The target is a TfoX N-terminal domain-containing protein from Micrococcus terreus, and the starting design is an 84-residue minibinder.

Target sequence: MTTRADCPDSTGLRPSQAEYLLRTMIAGRTDVAGDVQEKTMFGQRAFMVRGALAVTIGTDGLLVRVDPDRSALLQGRPGAEPARMGQKSMGPSWIRVDTAVLDAEALADWLSEAIDYNDLLTLP

Starting design: MSIEELVRRLERRGRPSRREYRALKRLLAEVPPLRFLPDIMESIERGEEKYDPAEENWVLFMLVVMLEDLERRERRVRRRRRRR

Modelled complex:
């Protein structure tokens, strides 16, 4: 019998580690660093880029806003699943990722997907 | 009521009143990125879906964040039209 508690990857990120890395990675990206706003409520943190939500992080993991045309491909990544709010799907742009199966490189890849889509939403 | 004022109220209270929920549902029905939220809010109000407090707080958090997202999008659209 296998469960999440039996996950083999002990090098994965906890949500607080993912939050720290996200902030650090975003601060190091000169293409967006001057246009980031953070909003924190109820133990969840949102990173808004150019006024549009890019990612959130909290105890429930990472929520990533992605290009809907790439969603099926991205949902094949480890720990990824369609995001839900209650029983309702949030639609193809919204992917939930369990940080316990992510390392820093994989987290950076998710951030890049979010920023790529954010560029489509916010740049002329 | 402005989106900024609504956000401040939700941050102070942690949840909207019933009147605020009804106003939010009308507003959100007009905004494509937020269309999924009115159905969820209505289900919670009717007791048809159970959320623990953490899940309800998540819904409110997303509402706050996405309303700000919408307001900023509206500002970008207005700036582009002025340049024309």
């Amino acid at each position: 019998m296998t469960t999440r508690a039996d996950c083999p990857d002990s090098t994965g990120l906890r949500p607080s580690q993912a939050e720290y890395l996200l902030r650090t990675m975003i601060a190091g990206r000169t293409d967006v660093a001057g246009d980031v706003q953070e909003k924190t409520m109820f133990g969840q943190r949102a990173f808004m880029v150019r006024g549009a939500l890019a990612v959130t992080i909290g105890t429930d993991g990472l929520l990533v806003r992605v290009d809907p045309d790439r969603s099926a491909l991205l949902q094949g990544r480890p720990g990824a699943e369609p995001a839900r709010m209650g029983q309702k799907s949030m639609g193809p742009s919204w992917i939930r990722v369990d940080t316990a199966v992510l390392d820093a490189e994989a987290l950076a890849d998710w951030l890049s997907e979010a920023i790529d889509y954010n560029d489509l939403l916010t740049l002329p | 009521m402005s989106i900024e004022e609504l956000v401040r109220r939700l941050e102070r209270r942690g949840r909207p009143s019933r009147r605020e929920y009804r106003a939010l549902k009308r507003l959100l029905a007009e905004v494509p990125p937020l269309r999924f939220l009115p159905d969820i809010m209505e289900s919670i109000e009717r007791g048809e879906e159970k959320y623990d407090p953490a899940e309800e707080n998540w819904v409110l958090f997303m509402l706050v964040v996405m309303l700000e997202d919408l307001e900023r999008r509206e500002r970008r659209v207005r700036r582009r039209r002025r340049r024309r």

The binder lays its fourth helix across the target's strands, with W58, F61, M62 and V65 against a largely nonpolar surface. Binder F36, L37 and I40, on the third helix, meet the target loop around M85. Binder E11 and E68 form salt bridges with target K39, and binder D69 forms one with target R65. Every structure and effect on binding here is a computed estimate, presumably reasonable but never measured.

What happens with V65W, when this fourth-helix valine rests on target A46, M48 and L53? The replacement is predicted to be severely damaging. No reliable pose emerges, probably because tryptophan is too large for the space.

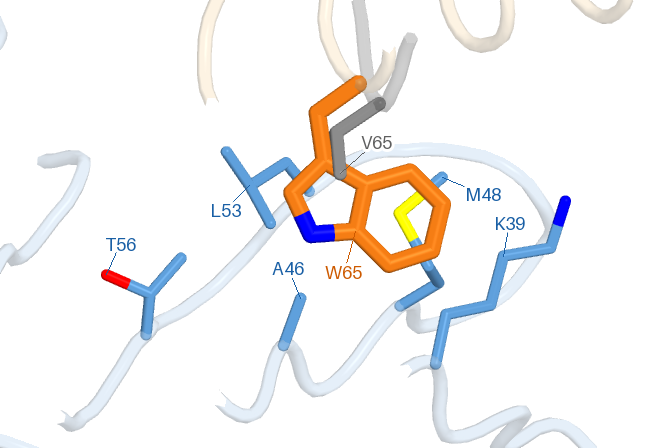
V65W near target A46, M48 and L53, with the old side chain gray, the new one orange and target residues blue. Throughout, dashed lines are the polar contacts of just the one model drawn; the description keeps to bonds found in a majority of the models.

What about E49K, at a loop glutamate that touches target G86 and Q87 and hydrogen bonds to the latter's backbone? This is predicted to be damaging. The binder's placement becomes uncertain, so contacts cannot tell us why.

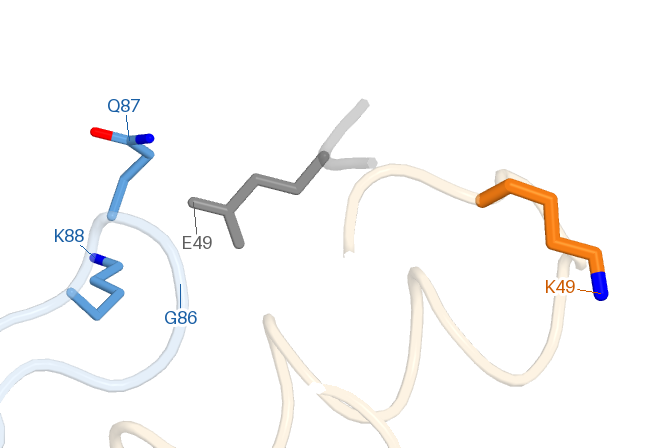
E49K, laid onto the earlier pose, near target G86, Q87 and K88.

Besides its salt bridge, binder D69 touches target A52 and hydrogen bonds to the backbone of target L53. How does D69P fare? It is predicted to be damaging, leaving no dependable pose. Proline removes the charge and probably distorts the fourth helix.

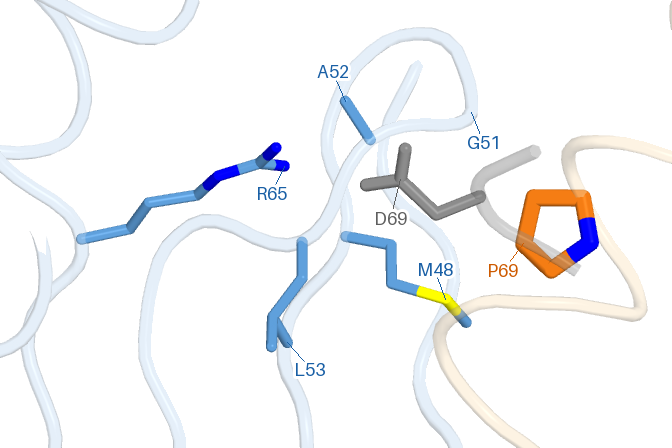
D69P beside target A52, L53 and R65.

Binder I40 meets target M85 and K88, while N57, on the fourth helix, meets target F42. What follows from I40W+N57V? The pair is predicted to be damaging. The pose is unclear, and neither replacement can be blamed alone.

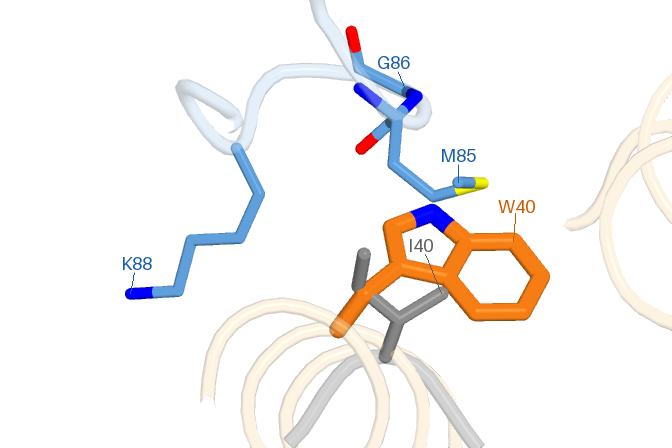
I40W near target M85, G86 and K88.

What of P33E+D69E, changing a third-helix proline that grazes target R65 and the aspartate paired with that arginine? This trial is predicted to be strongly advantageous and becomes the running best. Binder E69 keeps the aspartate's contacts, while E33 adds a salt bridge to target R65 and a hydrogen bond to target Y117. A second acid at the arginine plausibly outweighs some packing lost elsewhere, though the credit belongs to the pair.

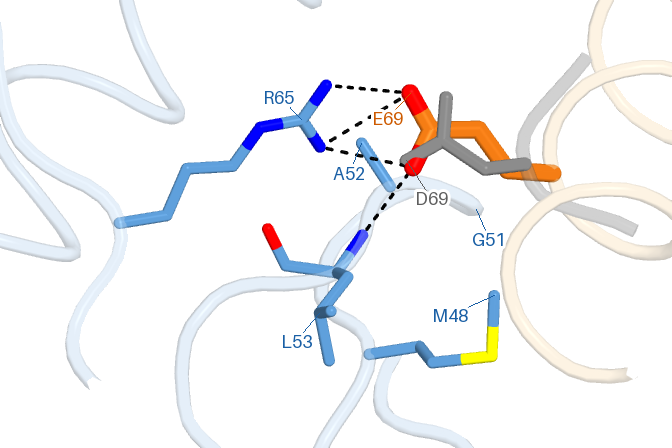
D69E with target A52, L53 and R65.

Binder F36 now lies against target M85, M90 and W94, and binder V65 against target K39, A46, M48 and L53. Where does F36L+V65F lead? It is predicted to be highly damaging. No trustworthy pose remains, which fits crowding at position 65, although the smaller residue at 36 may contribute.

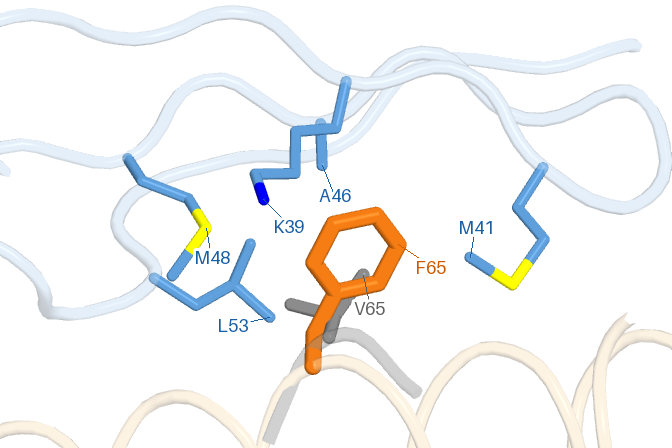
V65F among target K39, A46, M48 and L53.

And F36M+F61S, altering that same F36 and a ring that spans target M41, Q44, R45, A46 and T56? The combination is predicted to be damaging. Binder M36 loses target M85, and S61 keeps only target M41 while adding a hydrogen bond to the backbone of target F42. That bond probably cannot repay the lost packing.

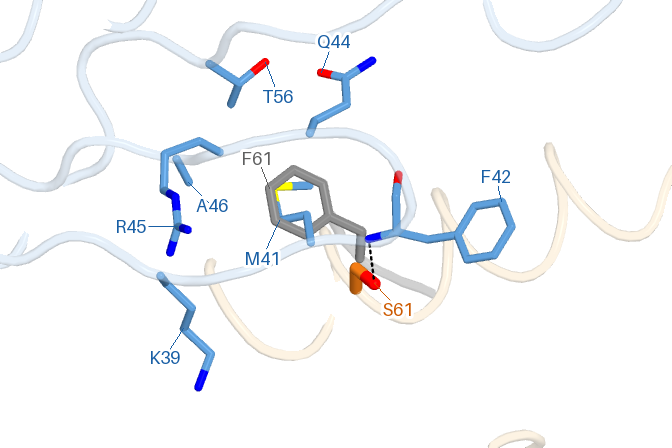
F61S near target M41, F42, Q44 and A46.

What does E69H do to the glutamate that holds target R65 and the backbone of target L53? It is predicted to be very damaging. The binder finds no clear position, presumably because a mostly neutral histidine cannot supply the salt bridge.

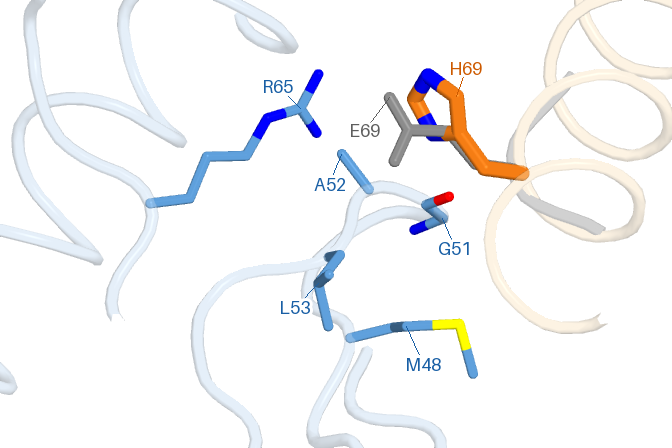
E69H beside target A52, L53 and R65.

How does E49K fare in the running best, where the glutamate only hydrogen bonds to the backbone of target Q87? Here it is predicted to be tolerated, with no real change, and is not kept. Binder K49 has no lasting partner, but binder D39 gains a salt bridge to target K88, which may compensate. The same replacement can behave differently in different backgrounds.

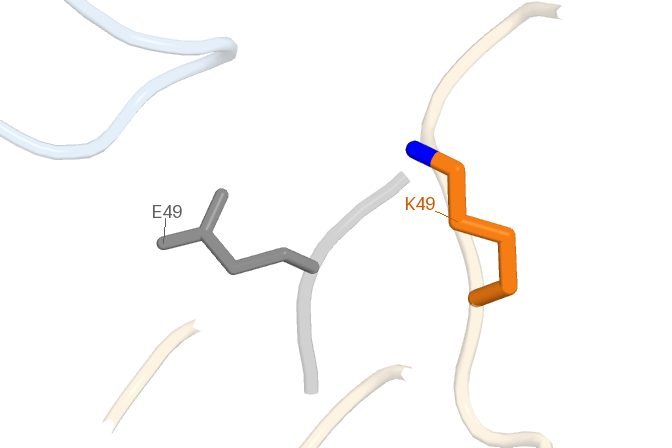
E49K, with the old binder laid onto the new pose and no target residue close enough to draw.

Binder I40 touches target M85 and K88, and W58 covers target Q44, L63, M85, M90 and R96. What would you expect of I40V+W58S? It is predicted to be advantageous, and both replacements join the running best. Binder V40 retains target K88, S58 hydrogen bonds to target Q44, and F61 now reaches target K39. Perhaps smaller side chains let the helices settle better, but their contributions cannot be separated.

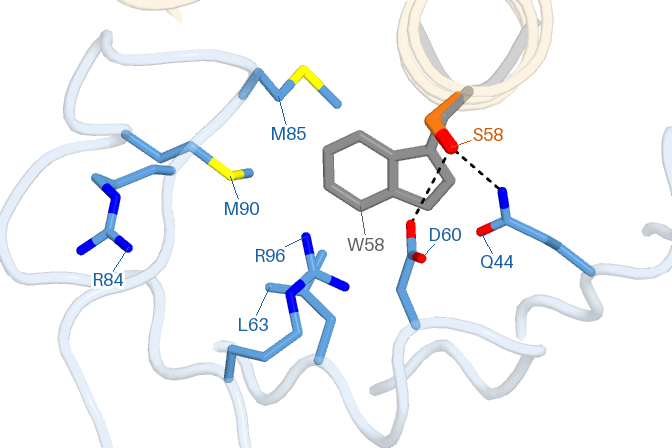
W58S with target Q44, L63, M85 and R96.

What about F61Y+V64P, at that broadly engaged phenylalanine and a fourth-helix valine touching target M41? This pair is predicted to be severely damaging. Binder Y61 shifts toward target M85, P64 hardly reaches the target, and binder E11 and S58 lose their polar bonds. Proline may bend the helix, or the added hydroxyl may displace the ring.

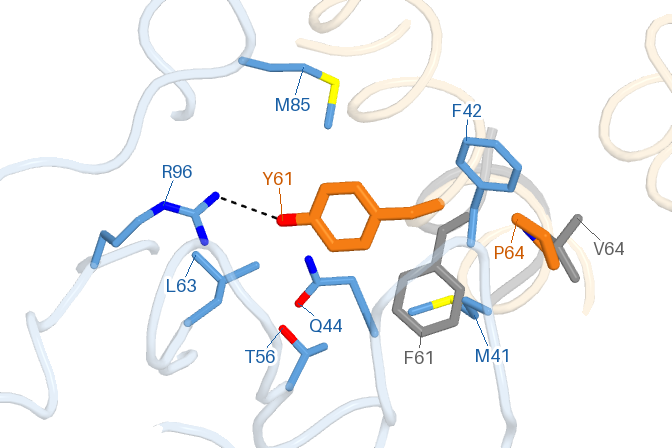
F61Y+V64P near target M41, Q44 and M85.

Binder R73, farther along that helix, has no persistent target contact. What does R73Y bring? It is predicted to be tolerated, making little difference, and the running best stands. Tyrosine finds no partner either, which likely explains the indifference.

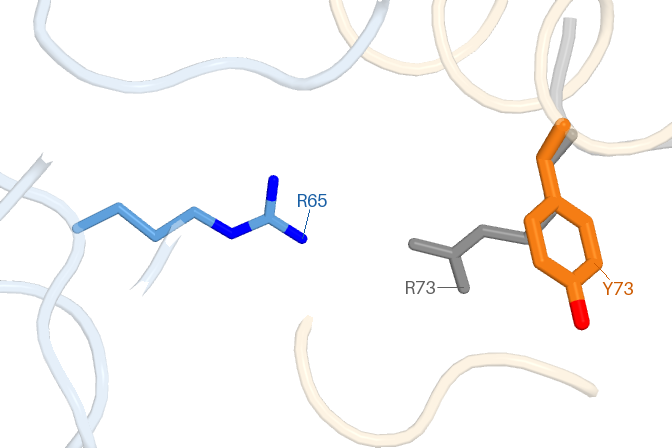
R73Y with target R65.

And V59I, where a fourth-helix valine leans on target M85? The replacement is predicted to be advantageous and is carried forward. Isoleucine keeps that contact, and binder E49 regains target G86. The extra carbon may fit the flexible methionine more snugly.

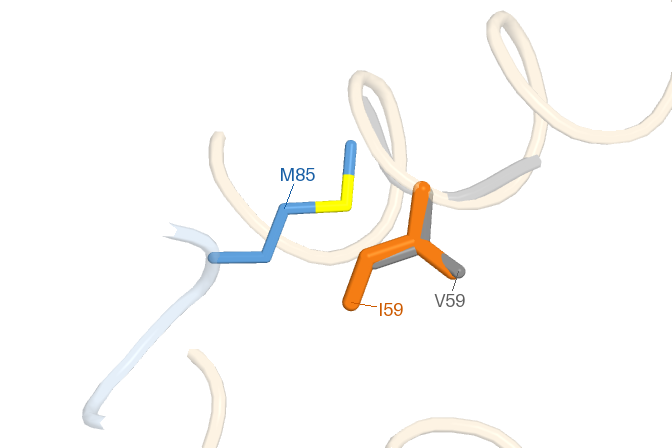
V59I beside target M85.

Binder S43, on the third helix, only brushes target K88. What comes of S43D? It is predicted to be damaging. Aspartate forms a salt bridge with that lysine, yet binder E49 loses target G86. An exposed charge pair may be worth too little to offset a disturbed loop.

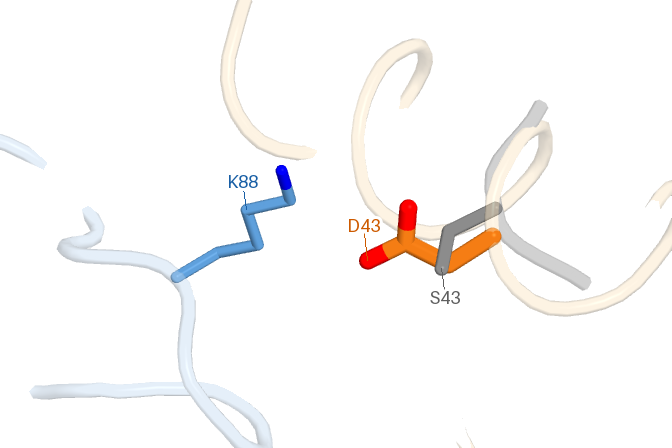
S43D beside target K88.

On the fourth helix, L60 touches target F42 and R72 touches target G51. How does L60Y+R72Y turn out? The trial is predicted to be highly damaging. Binder Y60 only skims target F42, Y72 meets target R50 and G51, and E33 slips from target S93. Either ring might be unsettling the fit.

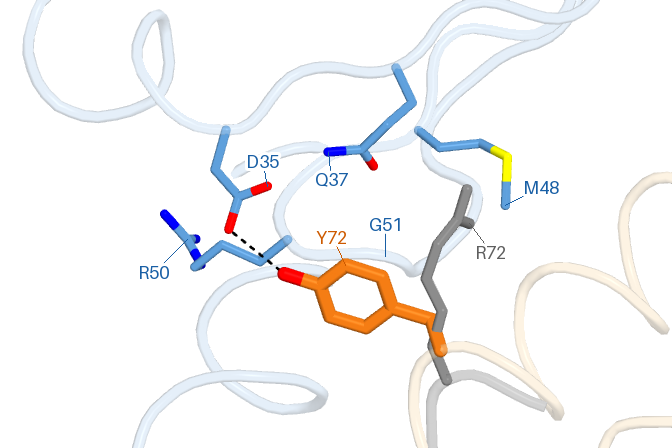
R72Y near target M48, R50 and G51.

What does L60Y do alone, at the leucine against target F42? It is predicted to be damaging, though less so than the pair. Tyrosine makes only glancing contact with target M41 and F42, and binder M62 loses target L63. Leucine apparently fits better, and R72Y probably adds harm of its own in the pair.

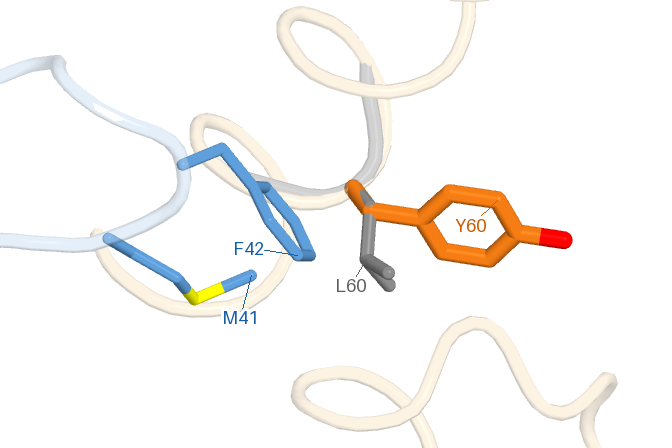
L60Y near target M41 and F42.

Binder E11, on the first helix, pairs with target K39 and touches target M41, while F36 sits on target M85, M90 and W94. What of E11Y+F36A? It is predicted to be very damaging. Tyrosine keeps the methionine contact without the salt bridge, alanine loses the ring's partners, and binder E49 loses its hydrogen bond. Both replacements plausibly contribute.

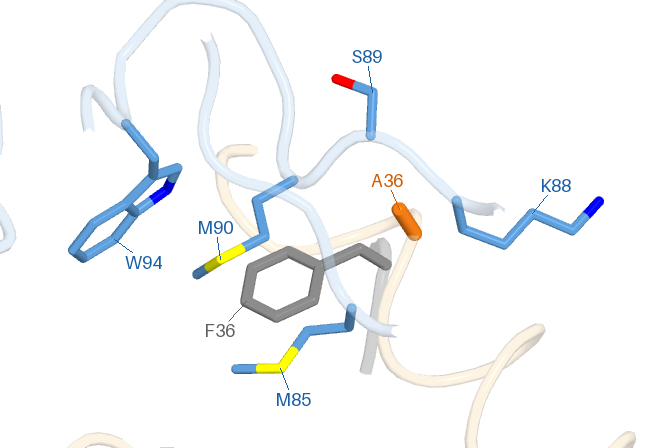
F36A among target M85, K88, M90 and W94.

What happens with S43D+N57K, at the serine near target K88 and the asparagine on target F42? Together they are predicted to be severely damaging. Binder D43 again pairs with target K88 and K57 stays on target F42, but contacts with target G86 and S93 are lost. Since S43D alone costs less, N57K seems to add harm, for reasons the contacts leave unclear.

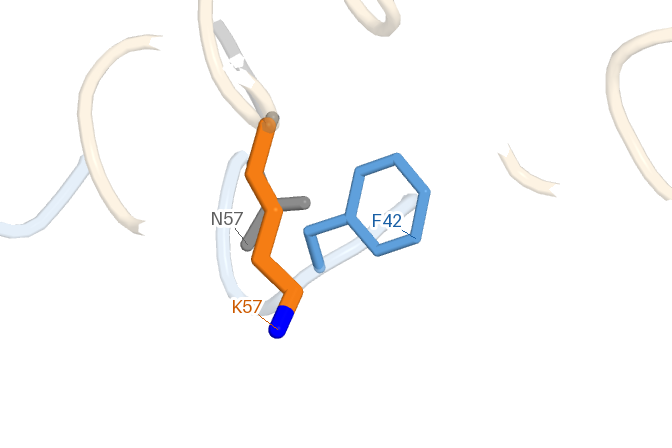
N57K beside target F42.

The best design overall carries P33E+I40V+W58S+V59I+D69E, a set predicted to be strongly advantageous over the start, with a confidently modelled interface.

Final design: MSIEELVRRLERRGRPSRREYRALKRLLAEVPELRFLPDVMESIERGEEKYDPAEENSILFMLVVMLEELERRERRVRRRRRRR

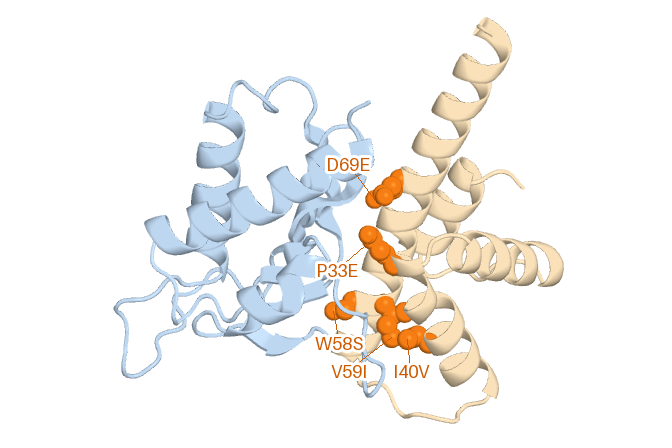
The final complex, with the target pale blue, the binder pale orange and side chains that differ from the start as orange spheres.

So what does this target want? The predictions favor a nonpolar core flanked by acids. Binder F61, M62 and a compact V65 cover the target's strands, F36 and I59 meet target M85, and L60 lies against target F42. Glutamates at binder positions 33 and 69 engage target R65, while those at 11 and 68 engage target K39. Valine at binder position 40 and a small, hydrogen-bonding serine at 58 are favored as a pair.

On the binder, the predictions argue against large rings at 65, tyrosine at 60, proline within the fourth helix and loss of the acid at 69. They also disfavor giving up F36 or F61, although that evidence comes from paired replacements. Aspartate at 43 is disfavored despite its salt bridge, especially alongside lysine at 57, so a new contact must be weighed against what shifts around it.